# Side-chain requirements of a minibinder against ribosomal protein uL29

The target is uL29 from Granulicella, a protein of the large ribosomal subunit.

Target sequence: MELEKIRSLSEEELKGEEAKAAEQLFRIRFAKSLGKQEGVSKIRSLKLDIARFKTIARERQLATAKAGKE

Starting minibinder, 79 residues: SLARNRRIIRAIRRALEPARRRARRYGLPDIVELVADVLDIVDDVDDDADDDDEVDDLAELATRVVRIVDISARLKRSQ

Structure prediction before any mutation:
């Protein structure tokens, strides 16, 4: 997913996209265990997207927490 | 180049491993998990580091995660 688009997502949308990516990753890994190679090349990009979603969500939480202390 | 990419990967590990230890020290389990997730990706990319854009994207992500650790640790200390 494009970085600029990720930055525009709400907290709820970020959680939804993370869950969607995690499900796709699970399906690819499950199919791989059955001998199917479809989508295996996407495993790394899905891991990266999931980590990006988590990172942006945490950055927003920290920005809110810091502002709330003032 | 592959040599450049491997130097970047080594630098990323040198930043993330201490950051993981700091996150553990300050009791930040969700952040420990995030650092571990990124280190897992680093291991995957190190095996086949021929995509310059992927390595650059990973470096940016790692930098942001280290910053998250540092900010979170400072907030924990000031509570």

The site is a helical surface running mainly from target Arg44 to Lys69, with Leu3 and Arg7 alongside. Lysines and arginines surround its uncharged residues, which include Leu48, Ala51, Thr55 and Leu62. The binder faces it with helices 2 and 3.

All structures and changes in binding described here come from computation, and none from experiment. Each mutant is compared with the parent sequence, the best design up to that point.

## Helix 2 and the basic face of the target

The modelled interaction gets weaker with I41F/V45D/I71R. Binder Phe41 keeps the isoleucine's contacts with target Lys47 and Leu48 and reaches Arg44, but Asp45 loses the valine's packing on that arginine. Binder Asp44 also loses its packing and backbone hydrogen bond there, while Arg71 only grazes target Leu62. Lost nonpolar contact at both ends of the site is a plausible cause.

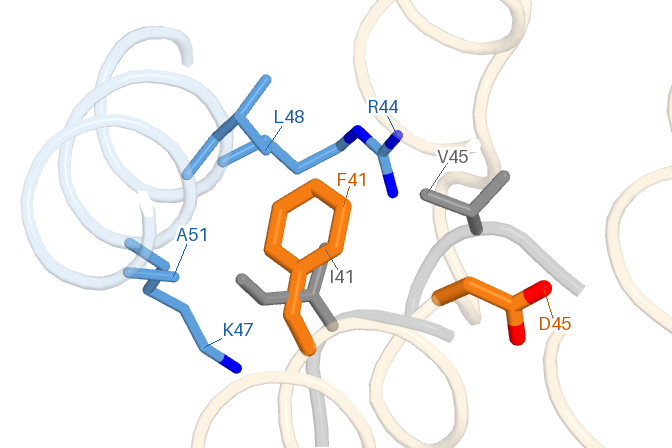
I41F/V45D beside target Arg44, Lys47 and Leu48, with old side chains gray, new ones orange and target residues blue. Each close-up shows one of several predicted models, with close polar atoms joined by dashes; a bond that most other predictions lack is treated as absent in the text.

I41Y/V45Q/L58I is also expected to hurt. Binder Tyr41 trades target Lys47 for Arg44, Gln45 hydrogen-bonds to Arg44 in place of packing, and Ile58 loses a faint contact with target Leu48. The backbone hydrogen bond of binder Asp44 disappears again, suggesting that a ring at position 41 or a polar residue at 45 unsettles this region.

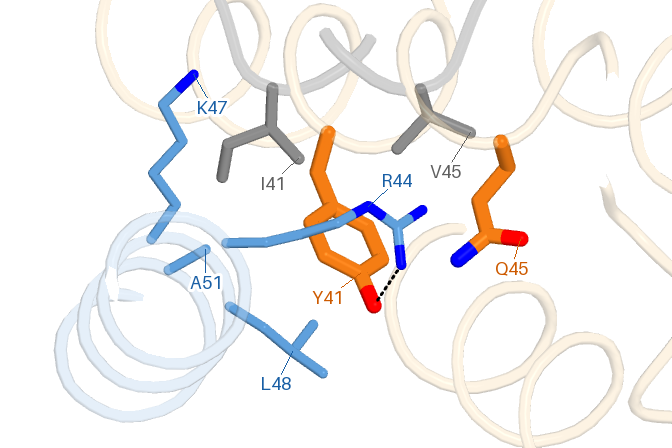
I41Y/V45Q near target Arg44, Lys47 and Leu48.

I31L/D37V/S78I leaves the modelled interaction about the same. Binder Val37 exchanges a salt bridge with target Lys54 for packing on Ala51, Leu31 settles against target Arg58, and Ile78 forfeits the hydrogen bond to target Lys69. The added packing may offset the lost polar contacts.

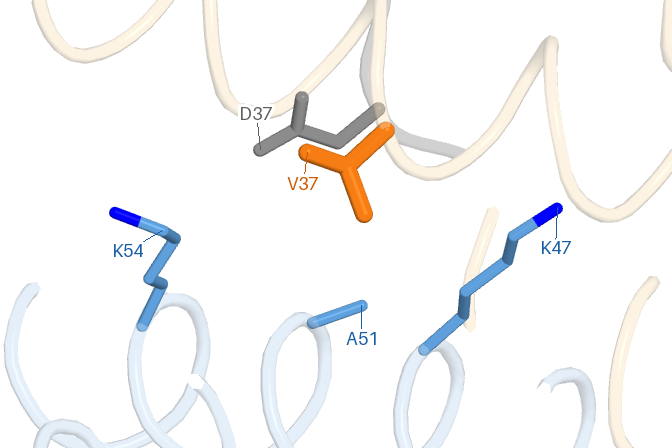
D37V with target Lys47, Ala51 and Lys54.

## The middle of the site and its flanks

With L34Y/E60R/L61F, the modelled interaction gets much weaker. Binder Phe61 touches target Ala51, Arg52 and Thr55 as leucine does, and Tyr34 adds a hydrogen bond to target Thr55. However, the salt bridges from binder Asp30 and Asp57 to target Arg58 and Arg52 vanish, and binder Arg60 finds no lasting partner. The larger rings may displace the helices, and added positive charge may suit this basic surface poorly.

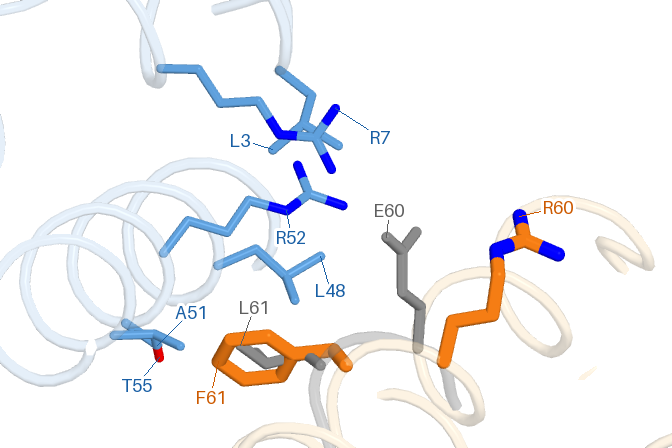
L61F/E60R among target Leu3, Arg7, Ala51, Arg52 and Thr55.

I41V/V45A/D46L is expected to make little difference. The binder's smaller Val41 and Ala45 preserve the packing around target Arg44, Lys47 and Leu48, and binder position 46 stays out of contact. This end of helix 2 seems to tolerate small nonpolar side chains.

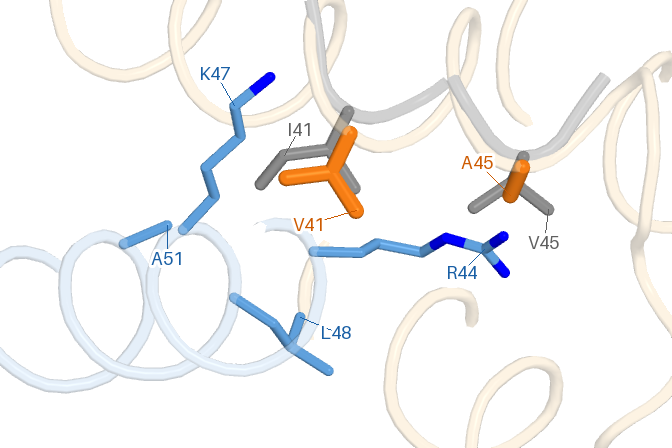
I41V/V45A facing target Arg44, Lys47 and Leu48.

L34N/D40W/L61Y is expected to hurt greatly. The mutant cannot be placed reliably on the target, so its contacts are unknown. In the parent sequence, binder Leu34 lies against target Lys54, Asp40 pairs with target Lys47, and Leu61 covers the centre; disturbing any of these could contribute.

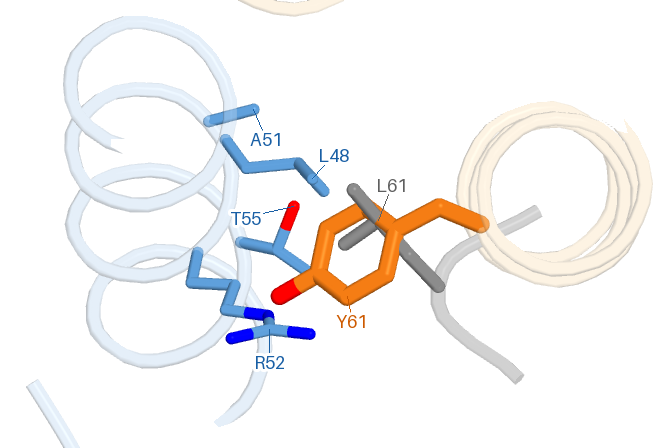
L61Y and target Leu48, Ala51, Arg52 and Thr55.

I41L/L58Q/L61K likewise makes the modelled interaction much weaker. Contacts at binder positions 41 and 58 hardly change, whereas Lys61 keeps target Ala51 but loses Arg52 and Thr55. The lysine is the likeliest cause, since it replaces nonpolar packing with a positive charge near an arginine.

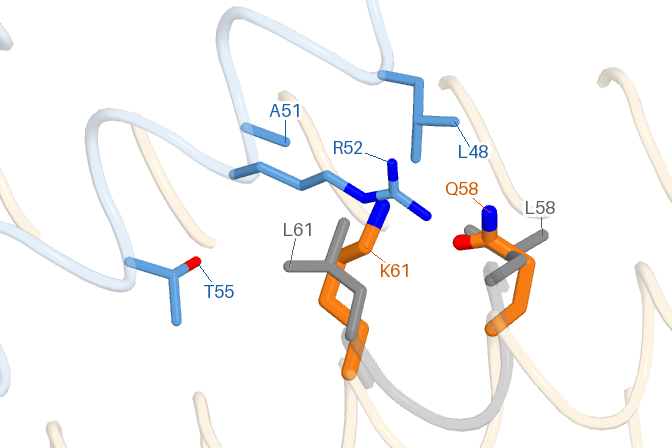
L61K/L58Q opposite target Leu48, Ala51, Arg52 and Thr55.

## Helix 3 near target Glu59 and Leu62

Predicted binding holds roughly steady with I31L/R64H/S78N. Binder His64 gives up the arginine's salt bridge to target Glu59, but also relieves a close approach of like charges at target Arg7. Binder Leu31 gains packing on target Arg58, while Asn78 loses the bond to target Lys69. These effects may cancel, and the starting design remains the parent sequence.

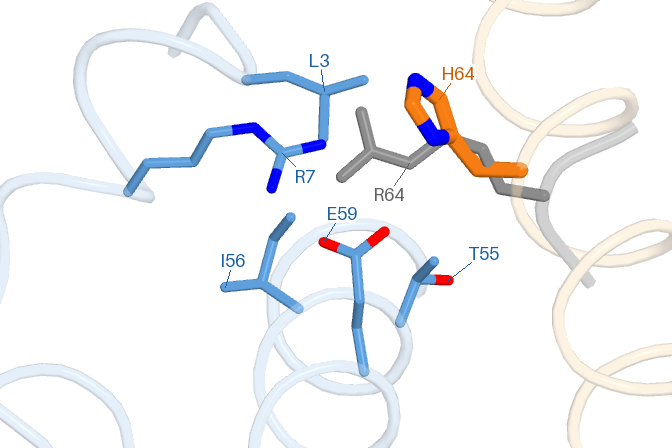
R64H near target Leu3, Arg7, Thr55 and Glu59.

The modelled interaction gets stronger with R6M/E54A/I71T. Binder Ala54 cannot keep the glutamate's salt bridge to target Arg44, but Asp51 in the binder's loop takes it up. Binder Thr71 still rests on target Leu62, and position 6 has no steady contact before or after. The contacts do not clearly explain the gain. All three mutations are carried forward.

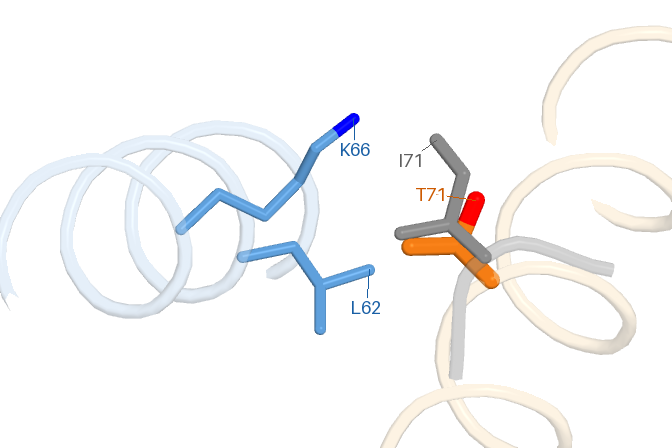
I71T beside target Leu62 and Lys66.

E33L/V65T/S72A is expected to help further. Binder Ala72 packs against target Leu62, which serine only brushes, plausibly because a small, helix-favouring methyl group suits a leucine neighbour. Binder Leu33 and Thr65 make little or no contact, but Leu34 gains packing on target Thr55, and Asp57 on target Leu48 and Arg52. No mutation can be credited alone, and all three join the parent sequence.

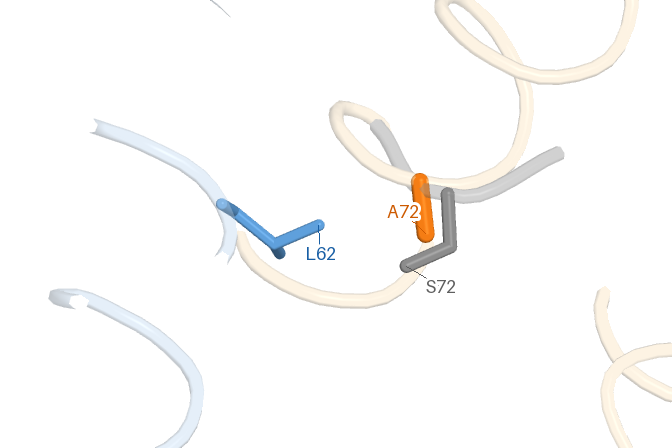
S72A next to target Leu62.

## Central packing and the surrounding salt bridges

I31K/L61F/R74E makes the modelled interaction much weaker, and no dependable bound arrangement emerges. In the parent sequence, binder Ile31 lies on target Arg58, Leu61 spans target Leu48, Ala51, Arg52 and Thr55, and Arg74 has no steady partner. Binder Lys31 may repel target Arg58, and a ring at position 61 may again be too bulky.

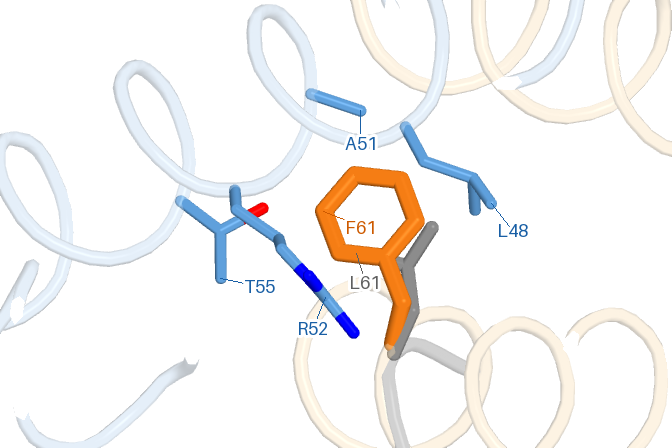
L61F with target Leu48, Ala51, Arg52 and Thr55.

D30N/D48L/R67K is expected to hurt substantially. Neutral Asn30 in the binder loses the salt bridge to target Arg58, and binder Glu60 loses its bridge to target Arg52. The binder's new Leu48 packs on target Arg44, while Lys67 drops a marginal contact with target Glu59. Removing acids opposite so basic a surface probably costs more than the new packing returns.

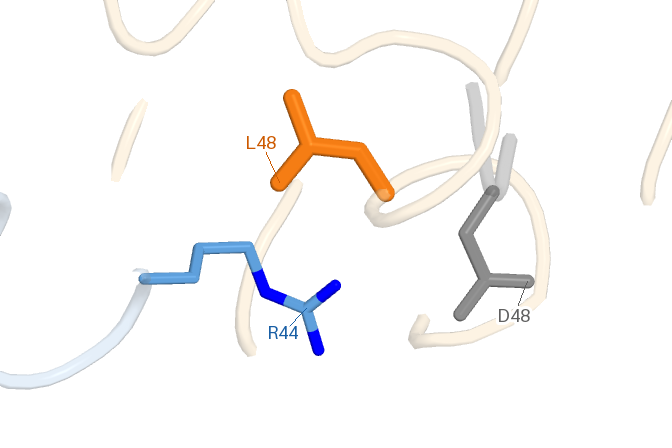
D48L alongside target Arg44.

With I31L/D40A/I68F, the modelled interaction gets far weaker, and the binder's placement becomes uncertain. Binder Ala40 cannot form the salt bridge to target Lys47, and Phe68 may not fit where isoleucine meets target Thr55, Arg58 and Leu62. Because I31L appears in earlier neutral mutants, the other two mutations are the likelier causes.

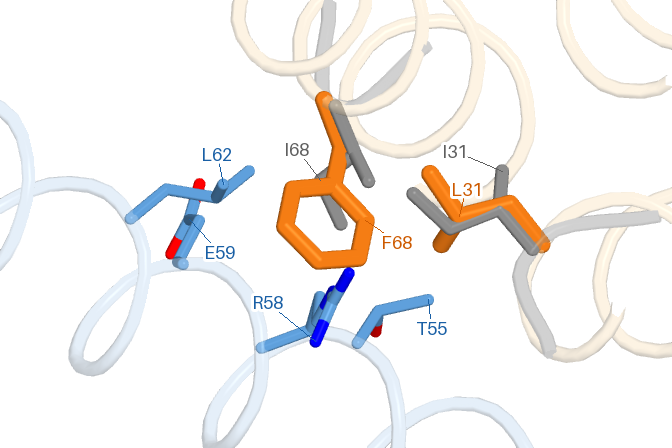
I68F/I31L laid onto the earlier design's pose, with target Thr55, Arg58, Glu59 and Leu62.

## Helix 3 around target Thr55

L33E/I41V/L61N weakens the modelled interaction. Binder Asn61 hydrogen-bonds to target Thr55 but no longer covers Leu48 or Ala51, and binder Glu60 loses its bridge to target Arg52. Binder Glu33 makes no stable contact, and Val41 keeps target Lys47 while adding Leu48. A hydrogen bond appears to be a poor substitute for leucine's broad nonpolar surface.

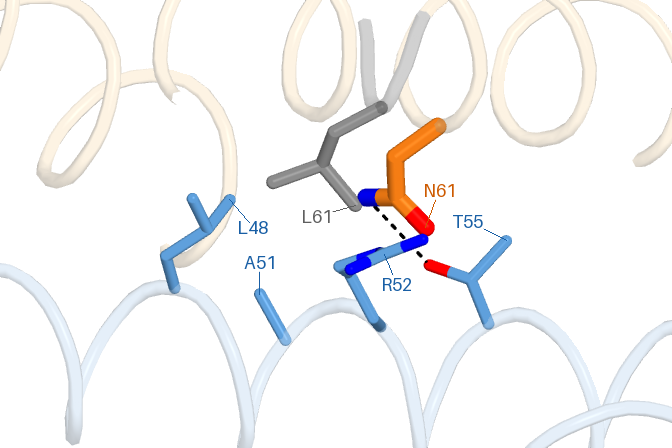
L61N facing target Leu48, Ala51, Arg52 and Thr55.

E60Q/R64Q/R74E is expected to hurt as well. Binder Gln60 still touches target Leu3 but lacks the charge to pair with Arg52. Binder Gln64 loses the arginine's hydrogen bond to target Thr55 and its packing across Thr55, Ile56 and Glu59. Binder position 74 stays out of contact, so the losses at 60 and 64 offer the simpler explanation.

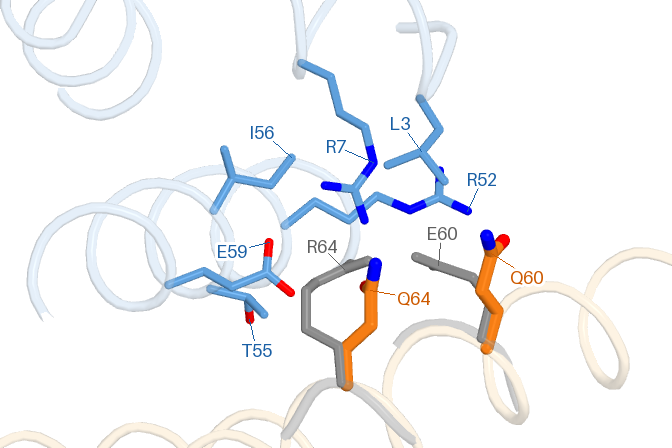
R64Q/E60Q among target Leu3, Arg7, Arg52, Thr55, Ile56 and Glu59.

For L61N/R67K/R74Y, the modelled interaction is much weaker. Binder Asn61 again exchanges packing on target Leu48 and Ala51 for a hydrogen bond to Thr55, and binder Glu60 again parts from target Arg52. Neither Lys67 nor Tyr74 of the binder engages the target steadily, so the contacts leave unclear why this loss exceeds that of the earlier asparagine mutant.

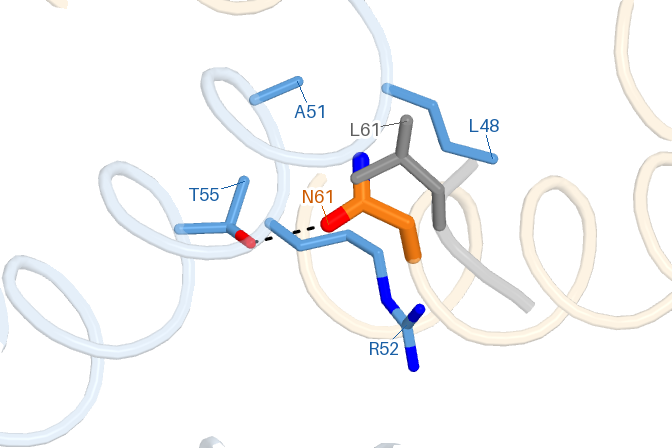
L61N near target Leu48, Ala51, Arg52 and Thr55.

D44Q/R64K/I68V is expected to hurt severely. Binder Gln44 loses the salt bridge to target Lys47, and the shorter Val68 no longer reaches target Thr55 or Leu62. Binder Lys64 pairs with target Glu59 but lacks the arginine's hydrogen bond to Thr55, although binder Thr65 now forms one. The cost may be spread across all three positions.

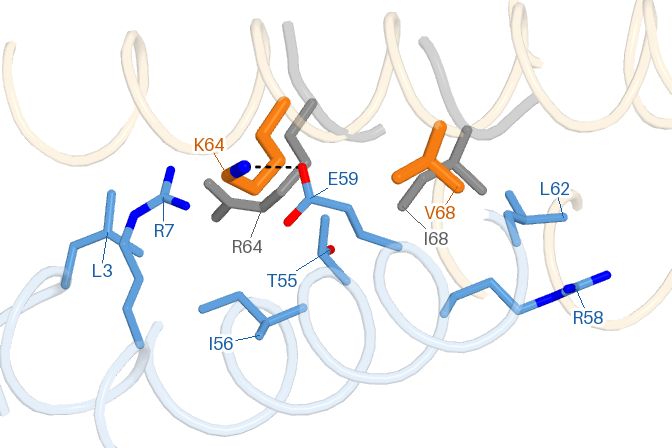
R64K/I68V opposite target Arg7, Thr55, Arg58, Glu59 and Leu62.

V45I/L61V/I68L makes the modelled interaction far weaker. Binder Ile45 gains packing on target Arg44, and Leu68 retains the isoleucine's partners. Binder Val61, however, keeps only target Arg52, and binder Arg64 loses its hydrogen bond to target Thr55. Position 61 thus seems to need leucine's reach as well as its nonpolar character.

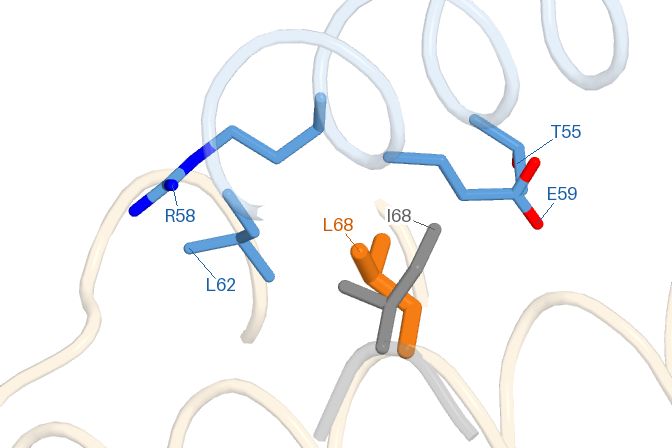
I68L with target Thr55, Arg58, Glu59 and Leu62.

## The interface as a whole

The best design overall combines R6M/E54A/I71T with E33L/V65T/S72A, and its modelled interaction is much stronger than that of the starting design.

Final sequence: SLARNMRIIRAIRRALEPARRRARRYGLPDIVLLVADVLDIVDDVDDDADDDDAVDDLAELATRTVRIVDTAARLKRSQ

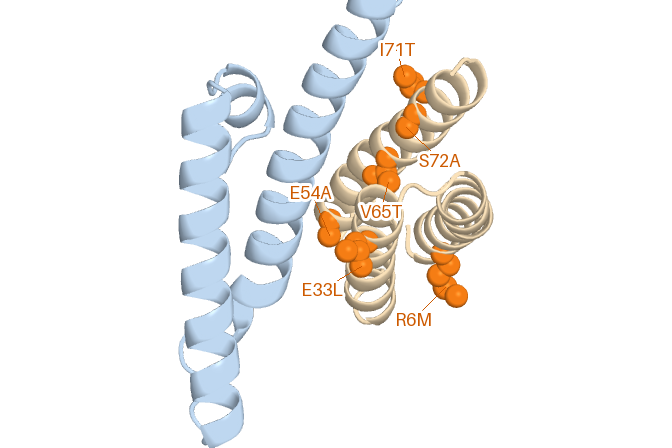
The whole final complex, with the target pale blue, the binder pale orange and side chains that differ from the start as orange spheres.

The predictions favour a closely fitted aliphatic centre on helix 3, with binder Leu61 across target Leu48, Ala51, Arg52 and Thr55, and binder Ile68 against target Thr55, Arg58 and Leu62. Every mutant altering either position has weaker predicted binding, although each carries other mutations too. Nearby, the favoured design sets small side chains, Thr71 and Ala72, against target Leu62, and the long Arg64 along target Thr55, Ile56 and Glu59. Helix 2 adds aliphatic packing through Ile31, Leu34 and Ile41, with valine apparently tolerated at 41.

Around this centre, the predictions favour acids facing the target's basic residues: binder Asp30 with target Arg58, Asp40 and Asp44 with target Lys47, Asp51 with target Arg44, and Asp57 and Glu60 with target Arg52. The polar contacts of binder Asp37 and Ser78 appear more replaceable. The changes to avoid, on this computed evidence, are aromatic, polar or shorter residues at binder position 61, a change of size at 68, probably rings at 41, and loss of the acids at 30, 40, 44 and 60.